Client: Here are the target, a bacterial DUF4160 domain-containing protein, and a 94-residue minibinder.

Target: MPQVFKIGSYWVYFWANENEPLEPIHVHVAQGAPSANATKIWITRAGKCYLSNNNSQIPPRVLRNIMAIIEARSAEVVAKWTSFFGEAHYFC

Starting design: QSLAERLRDMFLRVYEKGVGYVYNPRRQRRFLEKAIRIAEKYAESEEGRRRARELLRKAPSLDFGTVMYRIRRNLEENYSPESQVKAYGEMLRI

How does the binder sit?

Consultant: All structures and outcomes here are computed, not measured. On binder helix 1, L12 and Y15 cover target Y50, L51, F91 and C92, and the following loop's V22 and Y23 also meet L51. Binder D63 hydrogen-bonds to target S52 and N53. On helix 4, G65 pairs backbones with target S52, Y69 rests against target P24 and F91, and R72 bonds to the target backbone at Y90 and F91.

Client: What about E16M/V19Q, at helix 1 positions with no lasting target contact?

Consultant: Predicted affinity is much higher, so this candidate becomes the incumbent, the design that further changes build on. M16 lies against target Y50 and F91, and binder K17 reaches target C49, Y50 and E71, though L12 loses a hydrogen bond. Methionine plausibly suits those aromatic rings better than glutamate, but either change could contribute.

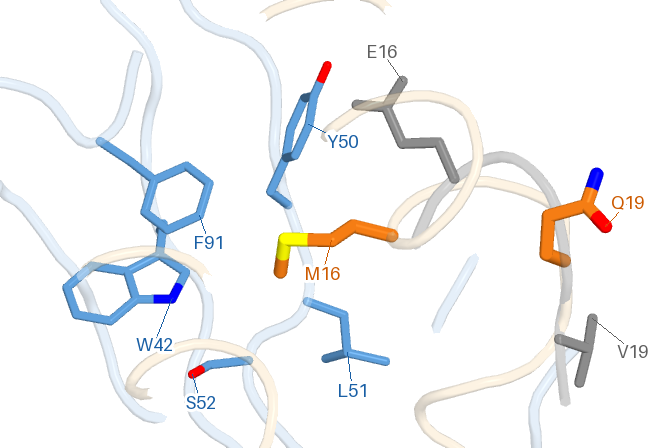
E16M/V19Q near target Y50, L51 and F91, with old side chains gray, new ones orange and target residues blue. These views use one predicted model apiece and draw its polar contacts as dashes; the text goes by what most predictions agree on, which may be fewer bonds.

Client: And D9F/F64S? D9 on helix 1 grazes target C92, and F64 on helix 4 grazes target S52.

Consultant: Predicted affinity is much lower, and no reliable pose emerges. F64 may support the binder's own fold, though its effect can't be separated from that of D9F.

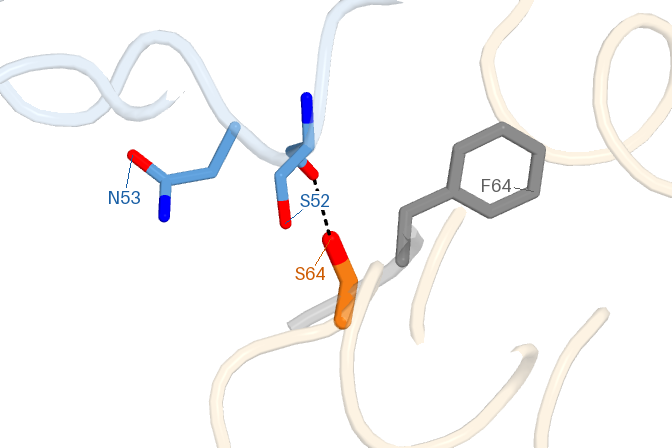
F64S beside target S52 and N53.

Client: How does R13K/R72S fare? R13 on helix 1 brushes target Y50, while R72 bonds to target F91's backbone.

Consultant: It has far lower predicted affinity. K13 settles against Y50, but S72 has no partner, and binder K17 loses its links to target C49 and E71. Serine is probably too short to replace arginine, although both changes could matter.

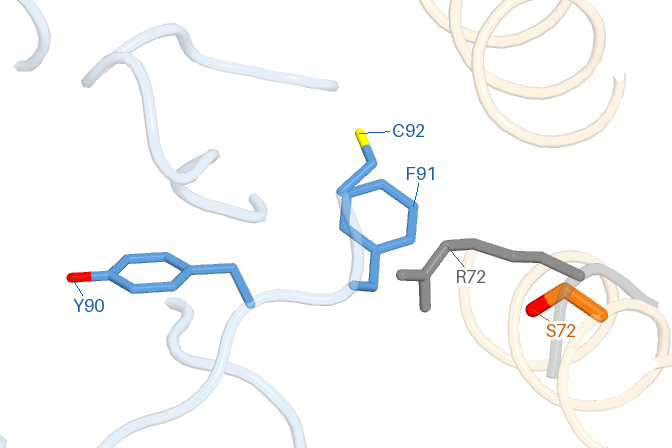
R72S near target Y90, F91 and C92.

Client: What of A4E/V22E? A4 on helix 1 is off the interface, and V22 touches target L51 and N53.

Consultant: Predicted affinity is higher, and both changes join the incumbent. E22 keeps those contacts and hydrogen-bonds to target N54's backbone. The pose shifts, bringing binder F11 against target F91 and letting Y15 bond to target W42, while L12 and M16 leave F91. A longer, polar side chain may suit this asparagine-rich loop, but V22E isn't tested alone.

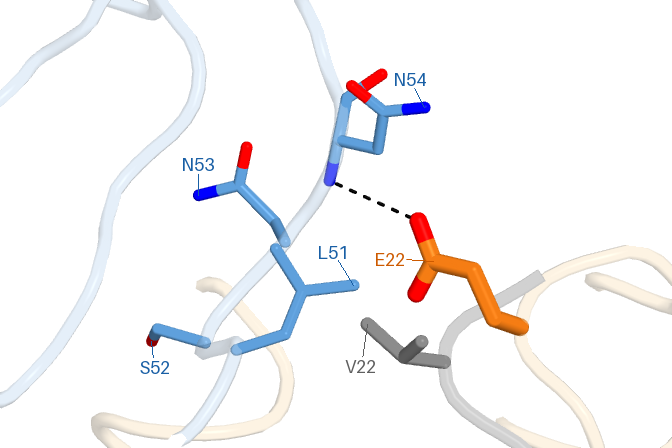
V22E alongside target L51, S52, N53 and N54.

Client: Suppose F64D is the only change. The phenylalanine just skims target L51 and S52.

Consultant: Then predicted affinity is much lower, with no dependable placement. Such light contacts hardly explain that. I infer that the ring supports the binder's packing, or that charge is poorly tolerated there.

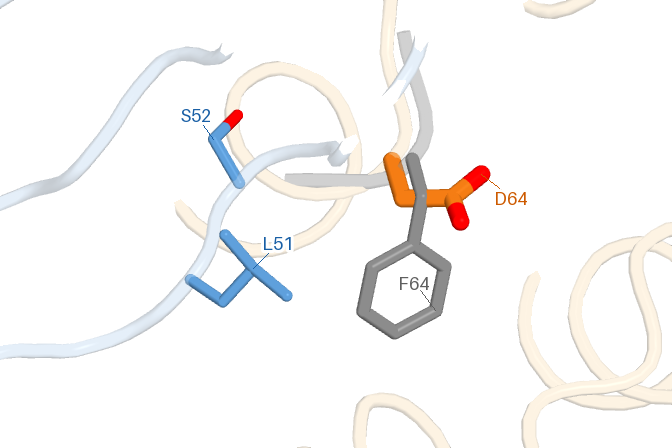
F64D next to target L51 and S52.

Client: And L12W, where leucine nestles against target Y50 and C92?

Consultant: Far lower predicted affinity results. The pose is uncertain, perhaps because tryptophan is too bulky for the space leucine fills.

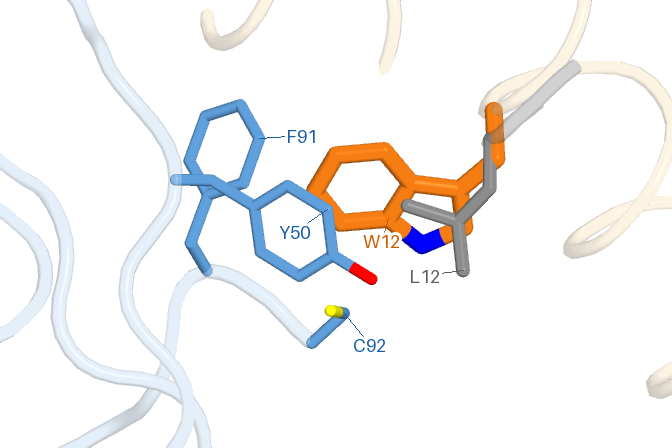
L12W near target Y50, F91 and C92.

Client: L12V/D63E shrinks that leucine and lengthens the aspartate bonded to target S52 and N53. What happens?

Consultant: Predicted affinity ends up much lower. E63 keeps both bonds and adds a salt bridge to target K40, but V12 loses C92, and binder Y15 and E22 shed contacts. The new charge pair apparently can't offset a poorer fit, whichever change causes it.

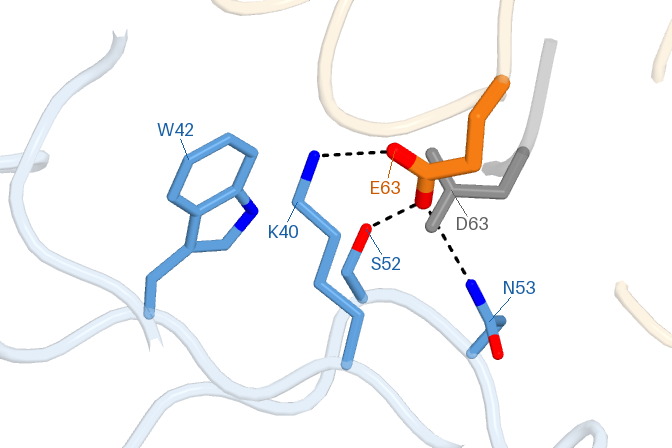
D63E among target K40, W42, S52 and N53.

Client: What does Y23G do? In the incumbent, this loop tyrosine leans on target P60.

Consultant: It lowers predicted affinity. Glycine loses that contact, although binder Q19 gains a bond to target L51's backbone. Removing the ring probably costs contact surface and loosens the loop.

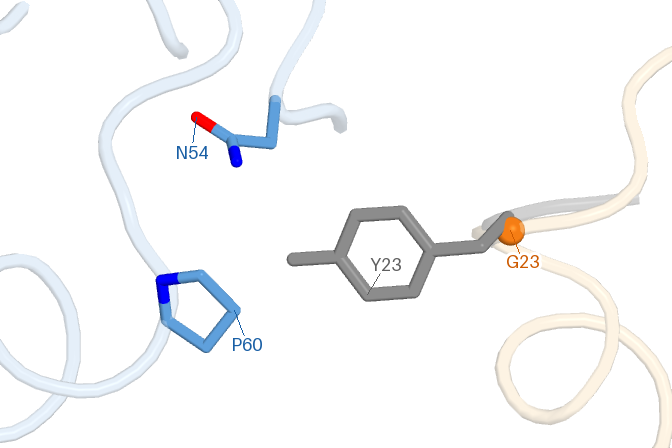
Y23G with target N54 and P60.

Client: How about F64D/R72A, replacing the ring near target L51 and S52 and the arginine bonded to target F91?

Consultant: Predicted affinity is much lower, and the binder can't be placed with confidence. F64D does that alone, so this says little about R72A.

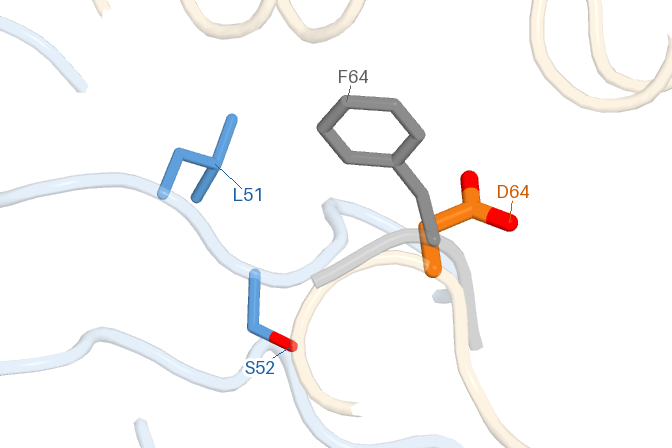
F64D beside target L51 and S52.

Client: And F64L/T66V? Besides that same ring, it replaces a helix 4 threonine hydrogen-bonded to target K40.

Consultant: This candidate is lower in predicted affinity. L64 makes no lasting target contact, while V66 meets target E23 and W42 but has no hydroxyl for K40. Binder Y15 and M16 also leave target Y50. The lost bond or the lost ring could be responsible.

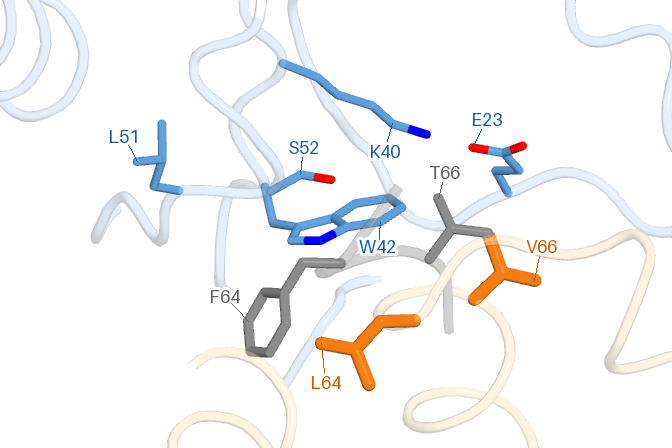
F64L/T66V near target E23, K40, W42, L51 and S52.

Client: What about R8N on helix 1, where arginine has no regular target partner?

Consultant: Predicted affinity is higher, making this the incumbent. N8 only brushes target C92. Elsewhere, binder Q19 bonds to target L51's backbone and Y23 lies against target N54 and N55, while Y15 and E22 give up some contacts. The benefit may be indirect, through a reseating of the binder.

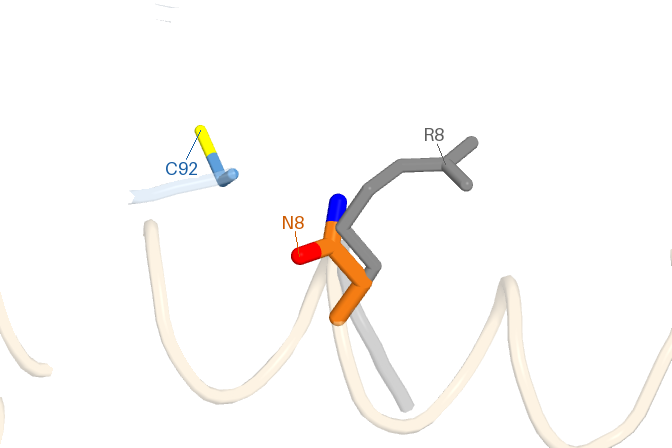
R8N beside target C92.

Client: How does Y23G fare in this incumbent, where the tyrosine covers target N54, N55 and Q57?

Consultant: Again predicted affinity is lower. Those contacts vanish, as does Q19's bond to target L51. The ring seems useful against either patch of the target.

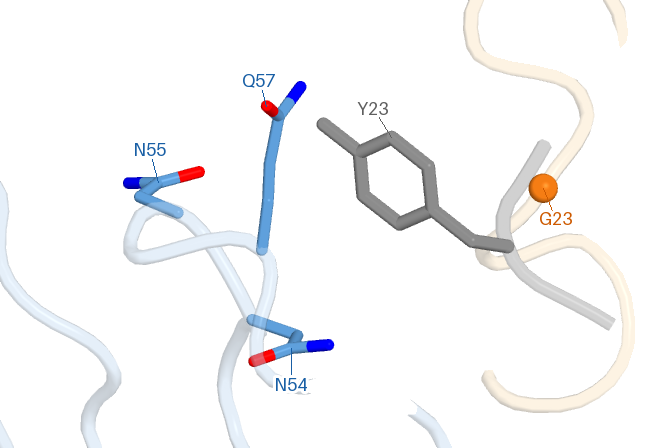
Y23G with target N54, N55 and Q57.

Client: And E77K, at a helix 4 position that doesn't engage the target?

Consultant: It gives lower predicted affinity. K77 doesn't engage it either, yet binder Q19 and Y23 lose contacts while Y15 and E22 regain some. No direct contact explains this; the charge reversal might disturb the binder itself.

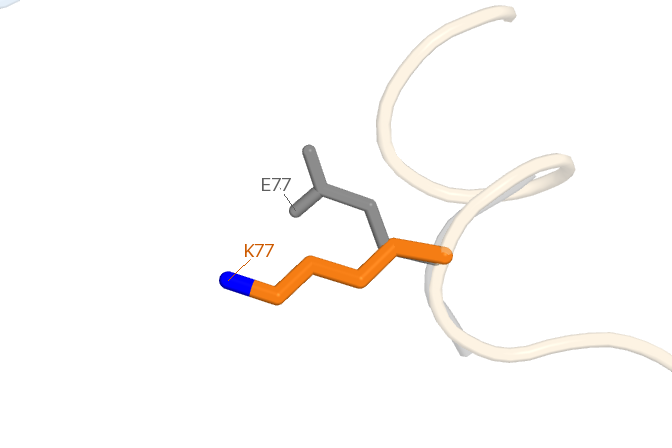
E77K, with no target residue close enough to draw.

Client: What about G65T/Y69K? G65 pairs backbones with target S52, and Y69 touches target P24 and F91.

Consultant: Predicted affinity is far lower, without a trustworthy pose. Threonine may obstruct the close approach glycine allows, and lysine lacks tyrosine's flat face. Either could suffice.

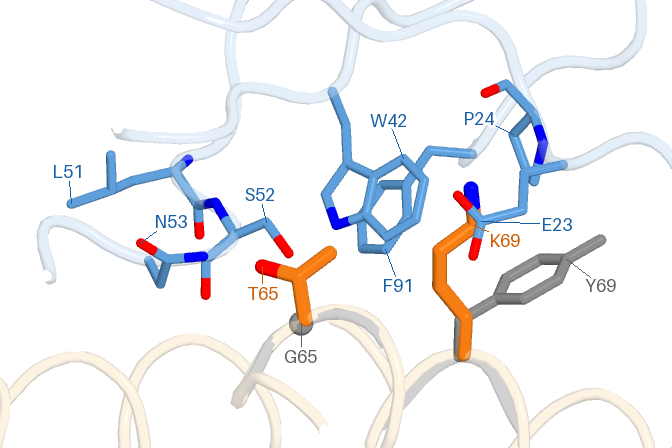
G65T/Y69K laid onto the incumbent's pose, near target P24, S52 and F91.

Client: And F11W, enlarging the helix 1 ring that meets target F91?

Consultant: That makes predicted affinity much lower. W11 still meets F91, and binder R72 regains a bond there, but Y23 leaves target N54, N55 and Q57. The extra bulk may tilt the binder away from that loop.

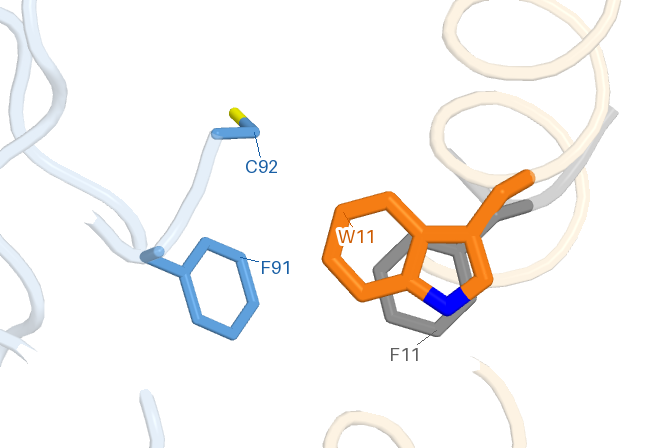
F11W beside target F91 and C92.

Client: Y23G/I36L removes the ring on that target loop and alters a helix 2 residue outside the interface. What follows?

Consultant: Lower predicted affinity. Neither new residue holds the target. This resembles Y23G alone, suggesting that I36L doesn't compensate for the missing ring.

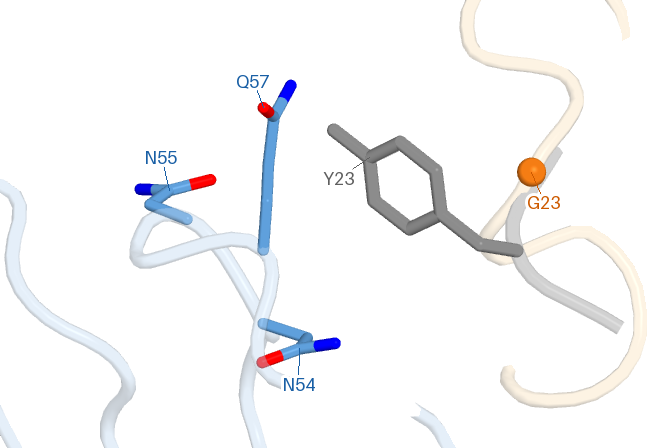
Y23G near target N54, N55 and Q57.

Client: How about M16E/E77K? M16 rests on target Y50, while E77 has no target partner.

Consultant: Predicted affinity comes out much lower. E16 touches Y50 and even hydrogen-bonds to it, but binder Y23 loses its loop contacts. The drop exceeds that for E77K alone, suggesting that methionine suits this aromatic surface better than a charged group does.

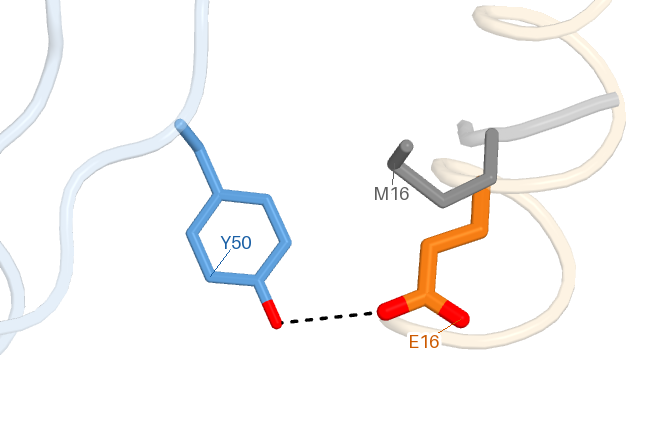
M16E beside target Y50.

Client: Which design stands best overall?

Consultant: The incumbent carrying A4E/R8N/E16M/V19Q/V22E, with much higher predicted affinity than the start and a confidently modelled interface.

Final design: QSLEERLNDMFLRVYMKGQGYEYNPRRQRRFLEKAIRIAEKYAESEEGRRRARELLRKAPSLDFGTVMYRIRRNLEENYSPESQVKAYGEMLRI

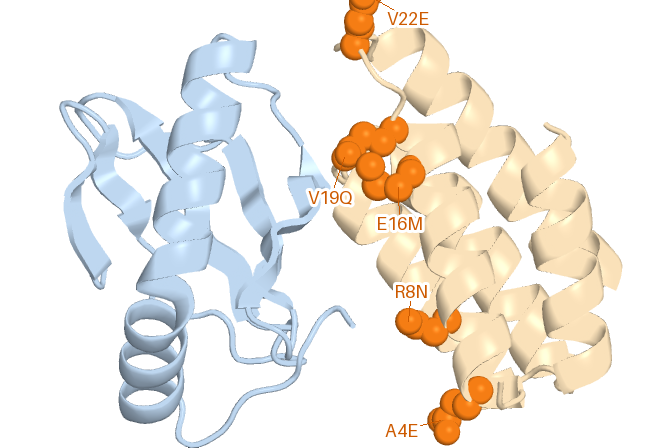
The final complex, with the target pale blue, the binder pale orange and side chains that differ from the start as orange spheres.

Client: So what does this target want from a binder?

Consultant: The predictions favor closely fitted hydrophobic side chains on helix 1, namely F11, L12 and M16, against target Y50, F91 and C92. Beside them, binder Y15 and Q19 supply hydrogen bonds to target L51's backbone, with Y15 also reaching W42. In the binder's loop, tyrosine at 23 is consistently preferred to glycine and covers target N54, N55 and Q57.

Around helix 4, the favored design keeps D63 bonded to target S52 and N53, tiny G65 against S52, T66's hydroxyl at target K40, and aromatic Y69 on target P24 and F91. These are only changed in pairs, so their individual requirements are less certain.

The predictions argue against tryptophan at binder position 11 or 12, glutamate at 16, glycine at 23, aspartate at 64 and lysine at 77. They favor preserving the fit of the whole interface, including residues with little target contact such as F64, over adding an isolated bond.